# Changing a minibinder against an amidohydrolase-related protein

The target, an amidohydrolase-related domain-containing protein from Oscillospiraceae (possibly a single domain of it): MIIDSHLHLPVDFPDFPSKKAALLNELKRNGVDRGIVIADSELESVIGSVRDCAELFEGSDIISIIAGISPNFEYDSQLGYCRELLERKCIAGLKVYTGHEELYCTDSCLAPVYDLAAEYNVPVLFHSGWDNAHYAAPKLLKELADSRPHNVFVYCHCYYPKLDECFEVLGKCHNVYFDTSSVADDEKLLPQIKSALEKAIHEMPRRFIFGSDFGSCLQSVHLSLAESLDISDEERELFMHGNAERVYKLRR

The starting binder, a 92-residue minibinder: DEELEEIRRLFRRLAENPSREILEELARRFEGRDPKAVKALEVILRMAEAKERGGRVEIGEKKTAFRTLKKRARELGLPAKEIIRRLQEFLQ

Backbone model:
């Protein structure tokens, strides 16, 4: 079984039904059984707002939704809407787009997001790595995670390209999980990426979640990286679906 | 303004028959005048390149580029929705 835990609706289709069809076709073409689509925090978005994604995938057996949330986009009303969706079990987590927005993961204005997530036992996801990576630098997320032992956090992209630093700092935070999406995109770095992932998965096999970041990257490239990892069958089952099922509480 | 009129003409040509050449010319016309529009056009060009040769273009950059171009088309009194639809088809 393969779950891709990091998908976006593609920008290059004119309407949400065609975006959904393109996404589902990509999963089918690559032999991916289930997916998690991450909505935008903006209310009007070509990748879908929380409302767009929740409506588009209502009743889906294979697609789960993560809600984007931000102090910058009708924060109070969107927090209320996310609470409604959590009550109905329509979303599996909350995403804060640190780095894309000038928001530190430790900013006090984000406390309502963390409180809401803890109340409903869903993870909070952060963008990390590349430009503006300081907004969710590993030391800052460690500070947040240590202060909030009842929260679960998913650190997307493993502080790319500095995966070893990510795992050294955040490996100490047992309420932090690693989403490996987007890490396979530069062929020149693949040997170092592969080595860092193999070592970290061996040491922390319950903490790694496969994702592609489809919408930004090719799903097939990330599947090829996952297949290439020299890890045990048990570690592979956890990485490819088991950890995501547990962390996101996905239906069997 | 003669430059704005040329920009309008190029946007209309995108709605009729989008191409890399038109996108590159639009970027040149916005150079020194509208850095957000230039960045948006450069992202679209990178998407076209990635379609042909593979590669990563960050989803946040993609969405911002489409929003920016739609806004500029509206400001110029152009059929923004149609322009964006044709651009999406071009990138498929």
């Amino acid at each position: 079984m393969i779950i891709d835990s990091h998908l976006h609706l593609p920008v290059d289709f004119p309407d949400f039904p065609s975006k959904k069809a393109a996404l589902l076709n990509e999963l089918k073409r690559n032999g991916v059984d289930r997916g998690i689509v991450i909505a935008d925090s903006e209310l009007e978005s070509v990748i879908g707002s929380v409302r767009d994604c929740a409506e588009l995938f209502e009743g889906s057996d294979i697609i789960s939704i993560i809600a984007g949330i931000s102090p910058n986009f009708e924060y109070d009303s969107q927090l209320g809407y996310c609470r409604e969706l959590l009550e109905r079990k329509c979303i599996a987590g909350l995403k804060v787009y640190t780095g894309h927005e000038e928001l530190y993961c430790t900013d006090s204005c984000l406390a309502p997001v963390y409180d809401l997530a803890a109340e409903y036992n869903v993870p909070v996801l952060f963008h990390s790595g590349w430009d503006n990576a300081h907004y969710a630098a590993p030391k800052l997320l460690k500070e947040l995670a240590d202060s909030r032992p009842h929260n679960v956090f998913v650190y997307c992209h493993c502080y790319y390209p500095k995966l070893d630093e990510c795992f050294e700092v955040l490996g100490k935070c047992h309420n932090v999980y690693f989403d490996t999406s987007s890490v396979a995109d530069d062929e020149k770095l693949l040997p170092q990426i592969k080595s860092a992932l193999e070592k970290a998965i061996h040491e922390m096999p319950r903490r790694f979640i496969f994702g592609s970041d489809f919408g930004s990257c090719l799903q097939s490239v990330h599947l090829s990286l996952a297949e290439s990892l020299d890890i045990s069958d048990e570690e592979r089952e956890l990485f490819m679906h088991g950890n995501a099922e547990r962390v996101y509480k996905l239906r069997r | 303004d003669e430059e704005l009129e040329e920009i309008r003409r190029l946007f209309r040509r995108l709605a009729e028959n989008p191409s890399r050449e038109i996108l590159e010319e639009l970027a040149r016309r916005f150079e020194g005048r509208d850095p957000k529009a230039v960045k948006a056009l450069e992202v679209i060009l990178r998407m076209a390149e990635a379609k042909e040769r593979g590669g990563r273009v960050e989803i946040g950059e993609k969405k911002t580029a489409f929003r920016t171009l739609k806004k500029r088309a509206r400001e110029l009194g152009l059929p923004a929705k149609e322009i964006i639809r044709r651009l999406q088809e071009f990138l498929q």

The site consists mostly of target loops. The binder's loop from R56 to E58 lies against target H100, W130, D185, D213 and S216. Binder helix 4, from I59 onward, meets target H8, V11 and I47 and the acidic D40 and E42, while the binder's C-terminal end rests near target D12 and F13.

All structures here are modelled, so every effect on binding is a prediction rather than a measurement. Each step changes the baseline, the best design so far, and is compared with it. Residues belong to the binder unless marked as the target's.

Step 1. What happens with R56->L and V57->A in the loop, together with K62->R in helix 4? Result: Predicted affinity decreases, and the baseline stays. R56 forms a salt bridge with target D213, hydrogen-bonds to target S182 and lies against target W130, while V57 pairs its backbone with that of target S216. Neither replacement holds a lasting contact. R62 gives up the lysine's contacts with target V11 and G215, and the binder sits differently. The loss cannot be assigned to any single change.

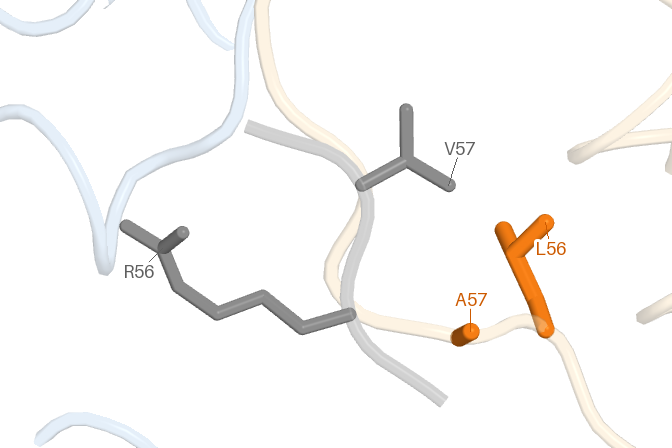
R56->L and V57->A, with the old binder overlaid on the new pose; old side chains are gray, new ones orange and target residues blue, though none is near enough to appear here. Dashes in these pictures mark polar contacts in a single prediction; some don't hold up in repeat predictions, and the text doesn't count them.

Step 2. How does the binder fare with I59->K in helix 4 and Q92->N at the C-terminus? Result: Predicted binding is much weaker, so both are dropped. I59 nestles against target H8, I47 and G215. K59 bonds to target H8 and D213 but comes close to the positive target K95, and R56 loses its bonds to target D213 and S182. The lysine may be competing with the arginine for the same acid. N92 also loses contact with target D12, so the cause may be shared.

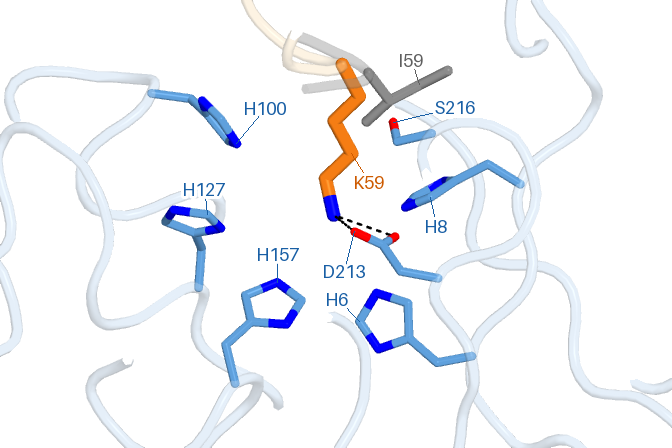
I59->K among target residues including H8, D213 and S216.

Step 3. What about R67->D in helix 4 with Q88->G in helix 5? Result: Predicted affinity is about the same, and the baseline stands. The salt bridge from R67 to target E42 goes, as do the hydrogen bonds from Q88 to the backbone of target V11 and F13. The replacements only graze the target, while K63 gains contact with target V46. These polar bonds appear dispensable, perhaps because water can satisfy the same groups.

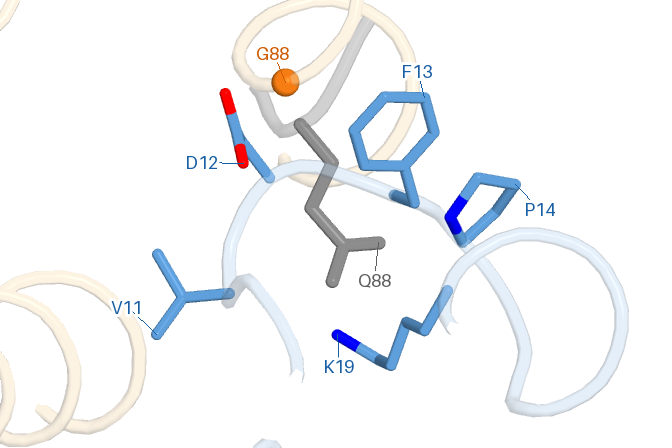
Q88->G beside target V11, D12, F13, P14 and K19.

Step 4. What does I59->A do on its own? Result: The modelled interaction gets much weaker, and isoleucine stays. Alanine touches target S216 but loses the backbone hydrogen bond to it and cannot reach target H8, I47 or G215. R56, Q88 and Q92 also lose contacts. The isoleucine's nonpolar bulk probably fills this space and helps seat the rest of the binder.

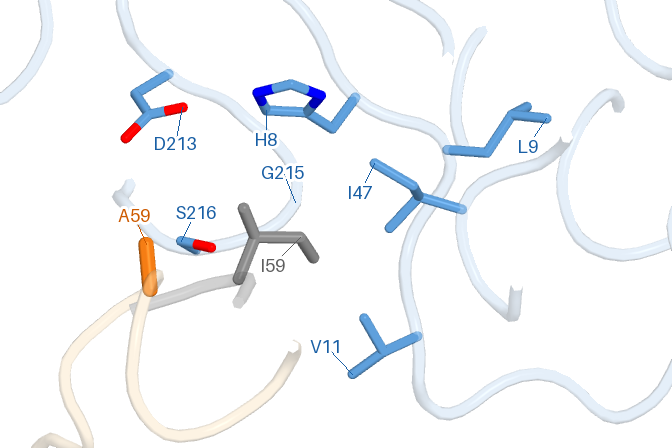
I59->A with target residues including H8, I47, G215 and S216.

Step 5. What follows from R56->E in the loop? Result: This change is predicted to destabilize the complex greatly and is discarded. The binder can no longer be placed reliably, so there are no new contacts to read. Arginine offers a positive charge to target D213 and D185, and a glutamate in its place would probably be repelled by them.

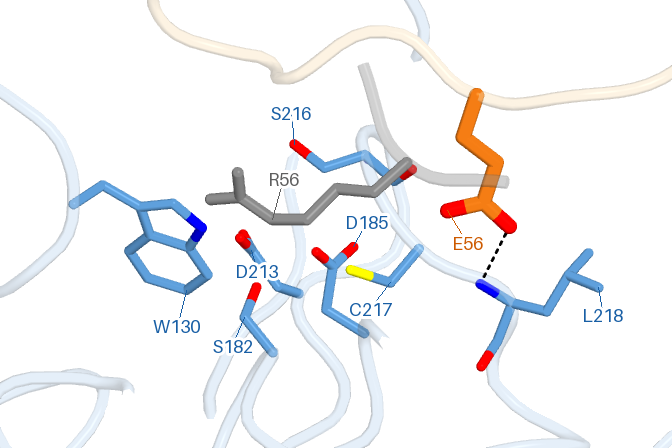
R56->E with target residues including W130, S182, D185 and D213.

Step 6. What comes of E2->P in helix 1 and R29->L in helix 2? Result: Predicted affinity increases, and both changes enter the baseline. Neither position has a lasting contact with the target before or after. K63 newly touches target Y97, but the contacts do not explain how these changes help, or which one matters.

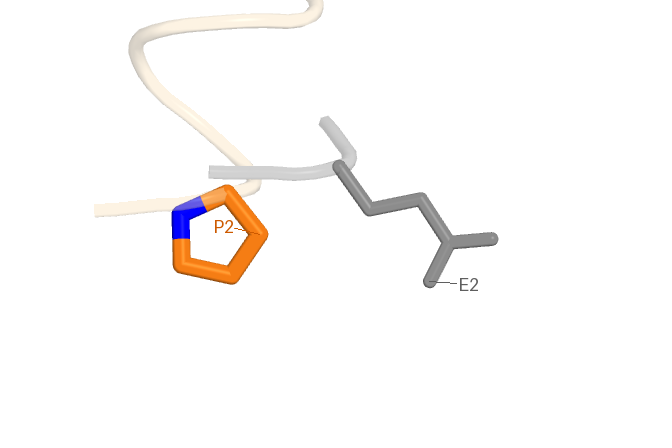
E2->P, with no target residue near enough to show.

Step 7. How do K62->M and K70->V in helix 4 combine with I84->T in helix 5? Result: Predicted binding is essentially unchanged, and none is kept. M62 still leans on target V11 but lacks the hydrogen bond to the backbone of target G215. V70 gives up a salt bridge with target E44, and position 84 only brushes target V46 either way. This suggests that neither lysine's polar bond is essential, and that a slender, flexible chain suffices at 62.

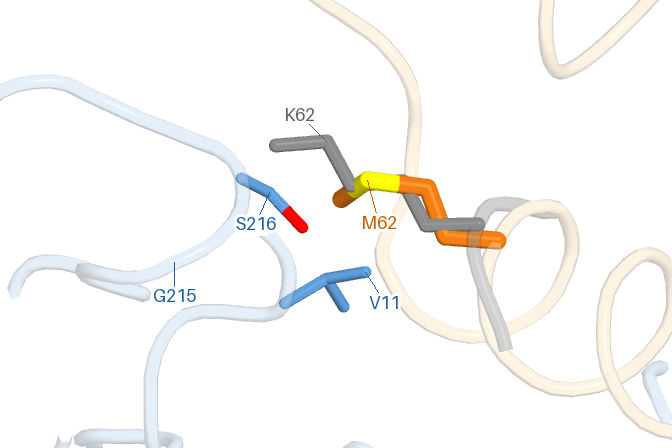
K62->M beside target V11, G215 and S216.

Step 8. What is the effect of N17->K in a binder loop? Result: Predicted affinity holds about level, and the baseline remains. Neither side chain engages the target in a sustained way, so the added charge presumably has no partner there.

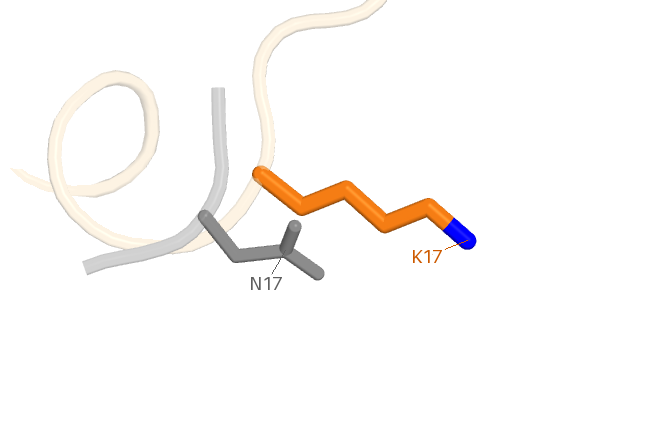
N17->K, with no target residue within drawing range.

Step 9. What if the C-terminal end takes Q88->M, E89->D and Q92->F? Result: Predicted affinity decreases sharply, and all three are dropped. M88 trades a hydrogen bond to the backbone of target V11 and contact with target P14 for contact with target V46. D89 still touches target P14, and F92 spreads over target D12, F13 and P14. Elsewhere, R56 loses its salt bridge with target D213, and K63 leaves target I47. Since step 3 tolerates losing Q88, these indirect losses may matter more than its hydrogen bond.

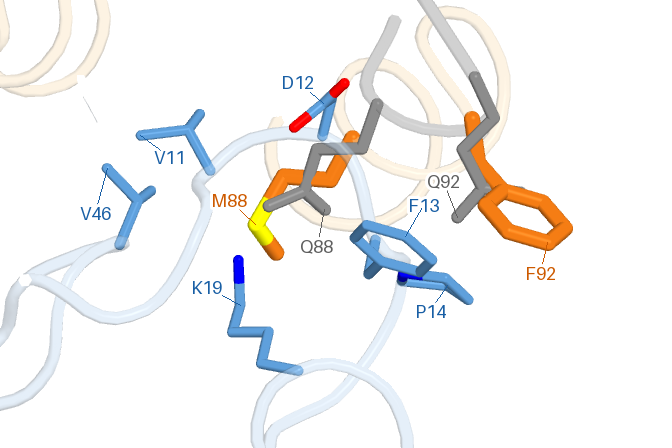
Q88->M and Q92->F near target V11, D12, F13, P14, K19 and V46.

Step 10. How does the loop respond to E58->D? Result: The modelled interaction gets stronger, and D58 joins the baseline. E58 hydrogen-bonds to target H100 and rests against it, but its charge lies near the like charge of target D213. Aspartate, one carbon shorter, keeps the hydrogen bond without that close approach in this model. V57 regains its backbone bond with target S216, and R56 settles against target S182. A better-seated loop, reduced repulsion or both could account for the gain.

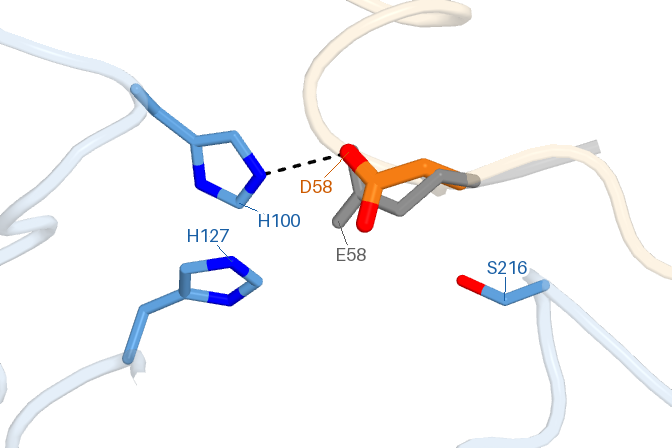
E58->D beside target H100, H127 and S216.

Step 11. What does P79->D in another binder loop bring? Result: Predicted binding is much as before, so the change is not adopted. Neither the rigid proline nor the charged aspartate makes a persistent contact with the target.

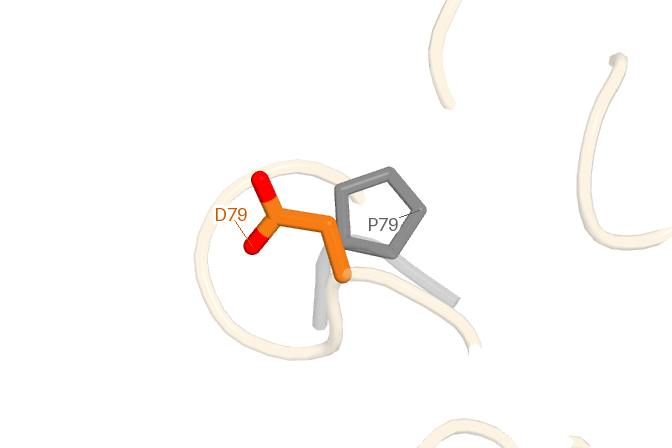
P79->D, with no target residue close enough to appear.

Step 12. What happens when V57->S in the loop accompanies F66->Y in helix 4? Result: The pair is predicted to destabilize the complex and is set aside. S57 keeps the backbone bond to target S216, and Y66 covers target V11 and V46 as phenylalanine does. Q88 shifts from the backbone of target V11 and F13 toward target K19 and V46. The contacts offer no clear cause, although a hydroxyl may suit the valine patch poorly, or serine may loosen the loop.

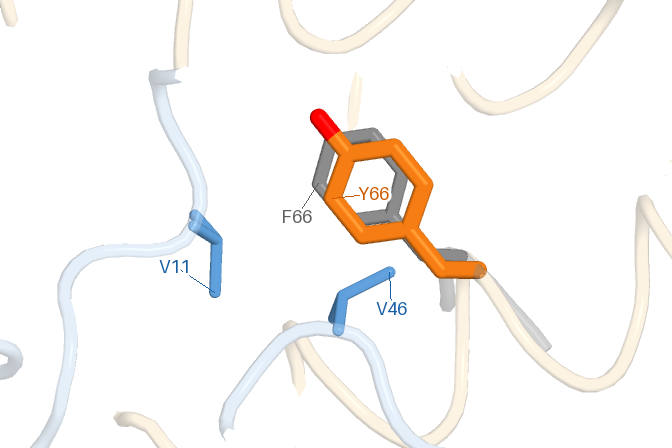
F66->Y against target V11 and V46.

Step 13. How does K62->Y in helix 4 fare alone? Result: Predicted binding is weaker, and lysine stays. Tyrosine retains the contact with target V11 and the hydrogen bond to target G215, and K51 gains a salt bridge with target D12. However, I59 loses contact with target G215, V57 loses its bond to target S216, and R56 eases away from target S182. The ring probably crowds its neighbours in a way that the slimmer lysine and methionine do not.

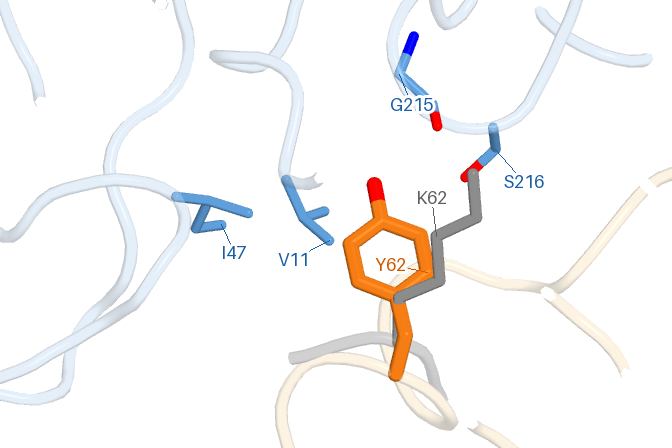
K62->Y beside target V11, I47, G215 and S216.

Step 14. What about D58->M in the loop? Result: Predicted affinity decreases, so the baseline keeps aspartate. Methionine lies against target H100 and W130 but gives up the hydrogen bond to that histidine. R56 gains a salt bridge with target D185, yet the loop contacts acquired in step 10 disappear. A short polar side chain seems to seat this loop better than either longer one.

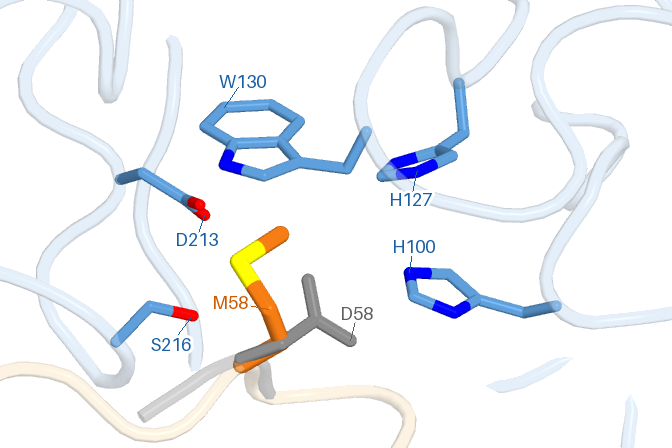
D58->M with target H100, H127, W130, D213 and S216.

Step 15. What do T68->I and K70->R in helix 4 do together with P79->D? Result: They are predicted to stabilize the complex, and all three enter the baseline. R70 keeps the salt bridge with target E44, and also lies along that residue and hydrogen-bonds to its backbone, as arginine's broad guanidinium group allows. I68 and D79 make no lasting target contact. Elsewhere, R67 settles against target E42, Q88 turns toward target K19, and D58 comes near the like charge of target D213. R70 is a plausible source of the gain, particularly as P79->D alone is neutral, but no variant separates it from T68->I.

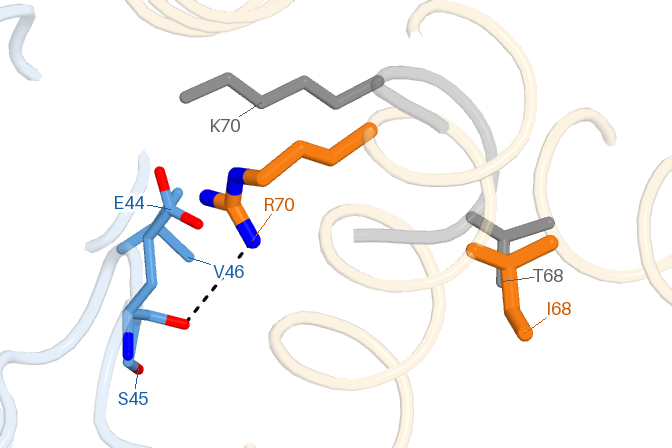
K70->R and T68->I, shown with target E44, S45 and V46.

Step 16. What comes of E61->L and R74->L in helix 4 with I84->V in helix 5? Result: The modelled interaction is about as strong as before, and the baseline is retained. Positions 61 and 84 only skim target H100 and V46, respectively, before and after. L74 gives up a salt bridge with target E44, which may matter little because R70 already engages that acid.

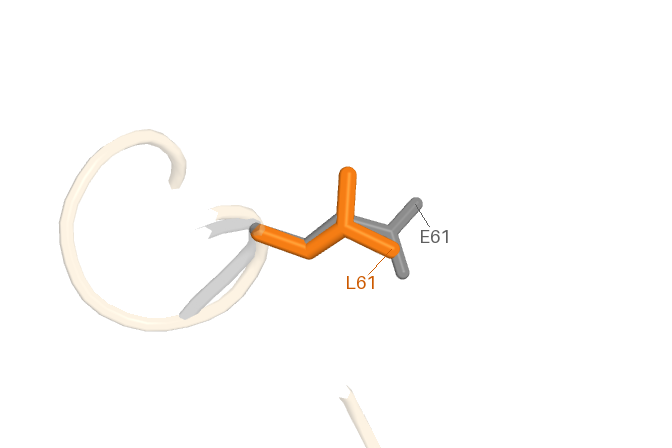
E61->L, with no target residue near enough to draw.

The best design is the one from step 15, carrying E2->P, R29->L, E58->D, T68->I, K70->R and P79->D. Its predicted binding is much stronger than that of the starting binder, and its interface is modelled with confidence.

Its sequence: DPELEEIRRLFRRLAENPSREILEELARLFEGRDPKAVKALEVILRMAEAKERGGRVDIGEKKTAFRILRKRARELGLDAKEIIRRLQEFLQ

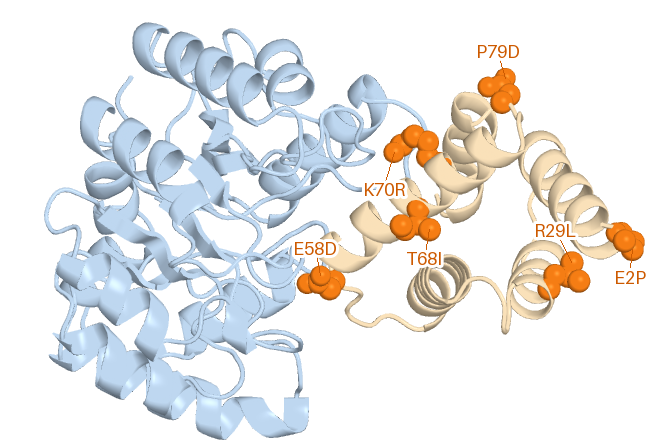
The whole final complex, with the target pale blue, the binder pale orange and the side chains that differ from the start as orange spheres.

What does this target want from a binder? Above all, the predictions favor a well-seated stretch from 56 to 59. That means arginine at 56 for the acidic pocket around target D213, a backbone at 57 paired with target S216, a short aspartate at 58 bonded to target H100, and a bulky nonpolar isoleucine at 59 against target H8 and I47. Along helix 4, the favored design has a slender chain at 62, phenylalanine at 66 over target V11 and V46, and positive side chains at 63 and 70 facing target D40, E42 and E44. The evidence for 66 and 70 comes only from combined changes, and 63 is never varied. The salt bridges from 67 and 74 appear optional.

The predictions disfavor an acid at 56, a small residue at 59, a longer chain at 58 and tyrosine at 62. They also argue against combinations that gain local contacts while R56 loses its hold on target D213, as seen with lysine at 59 and with the more hydrophobic C-terminal end.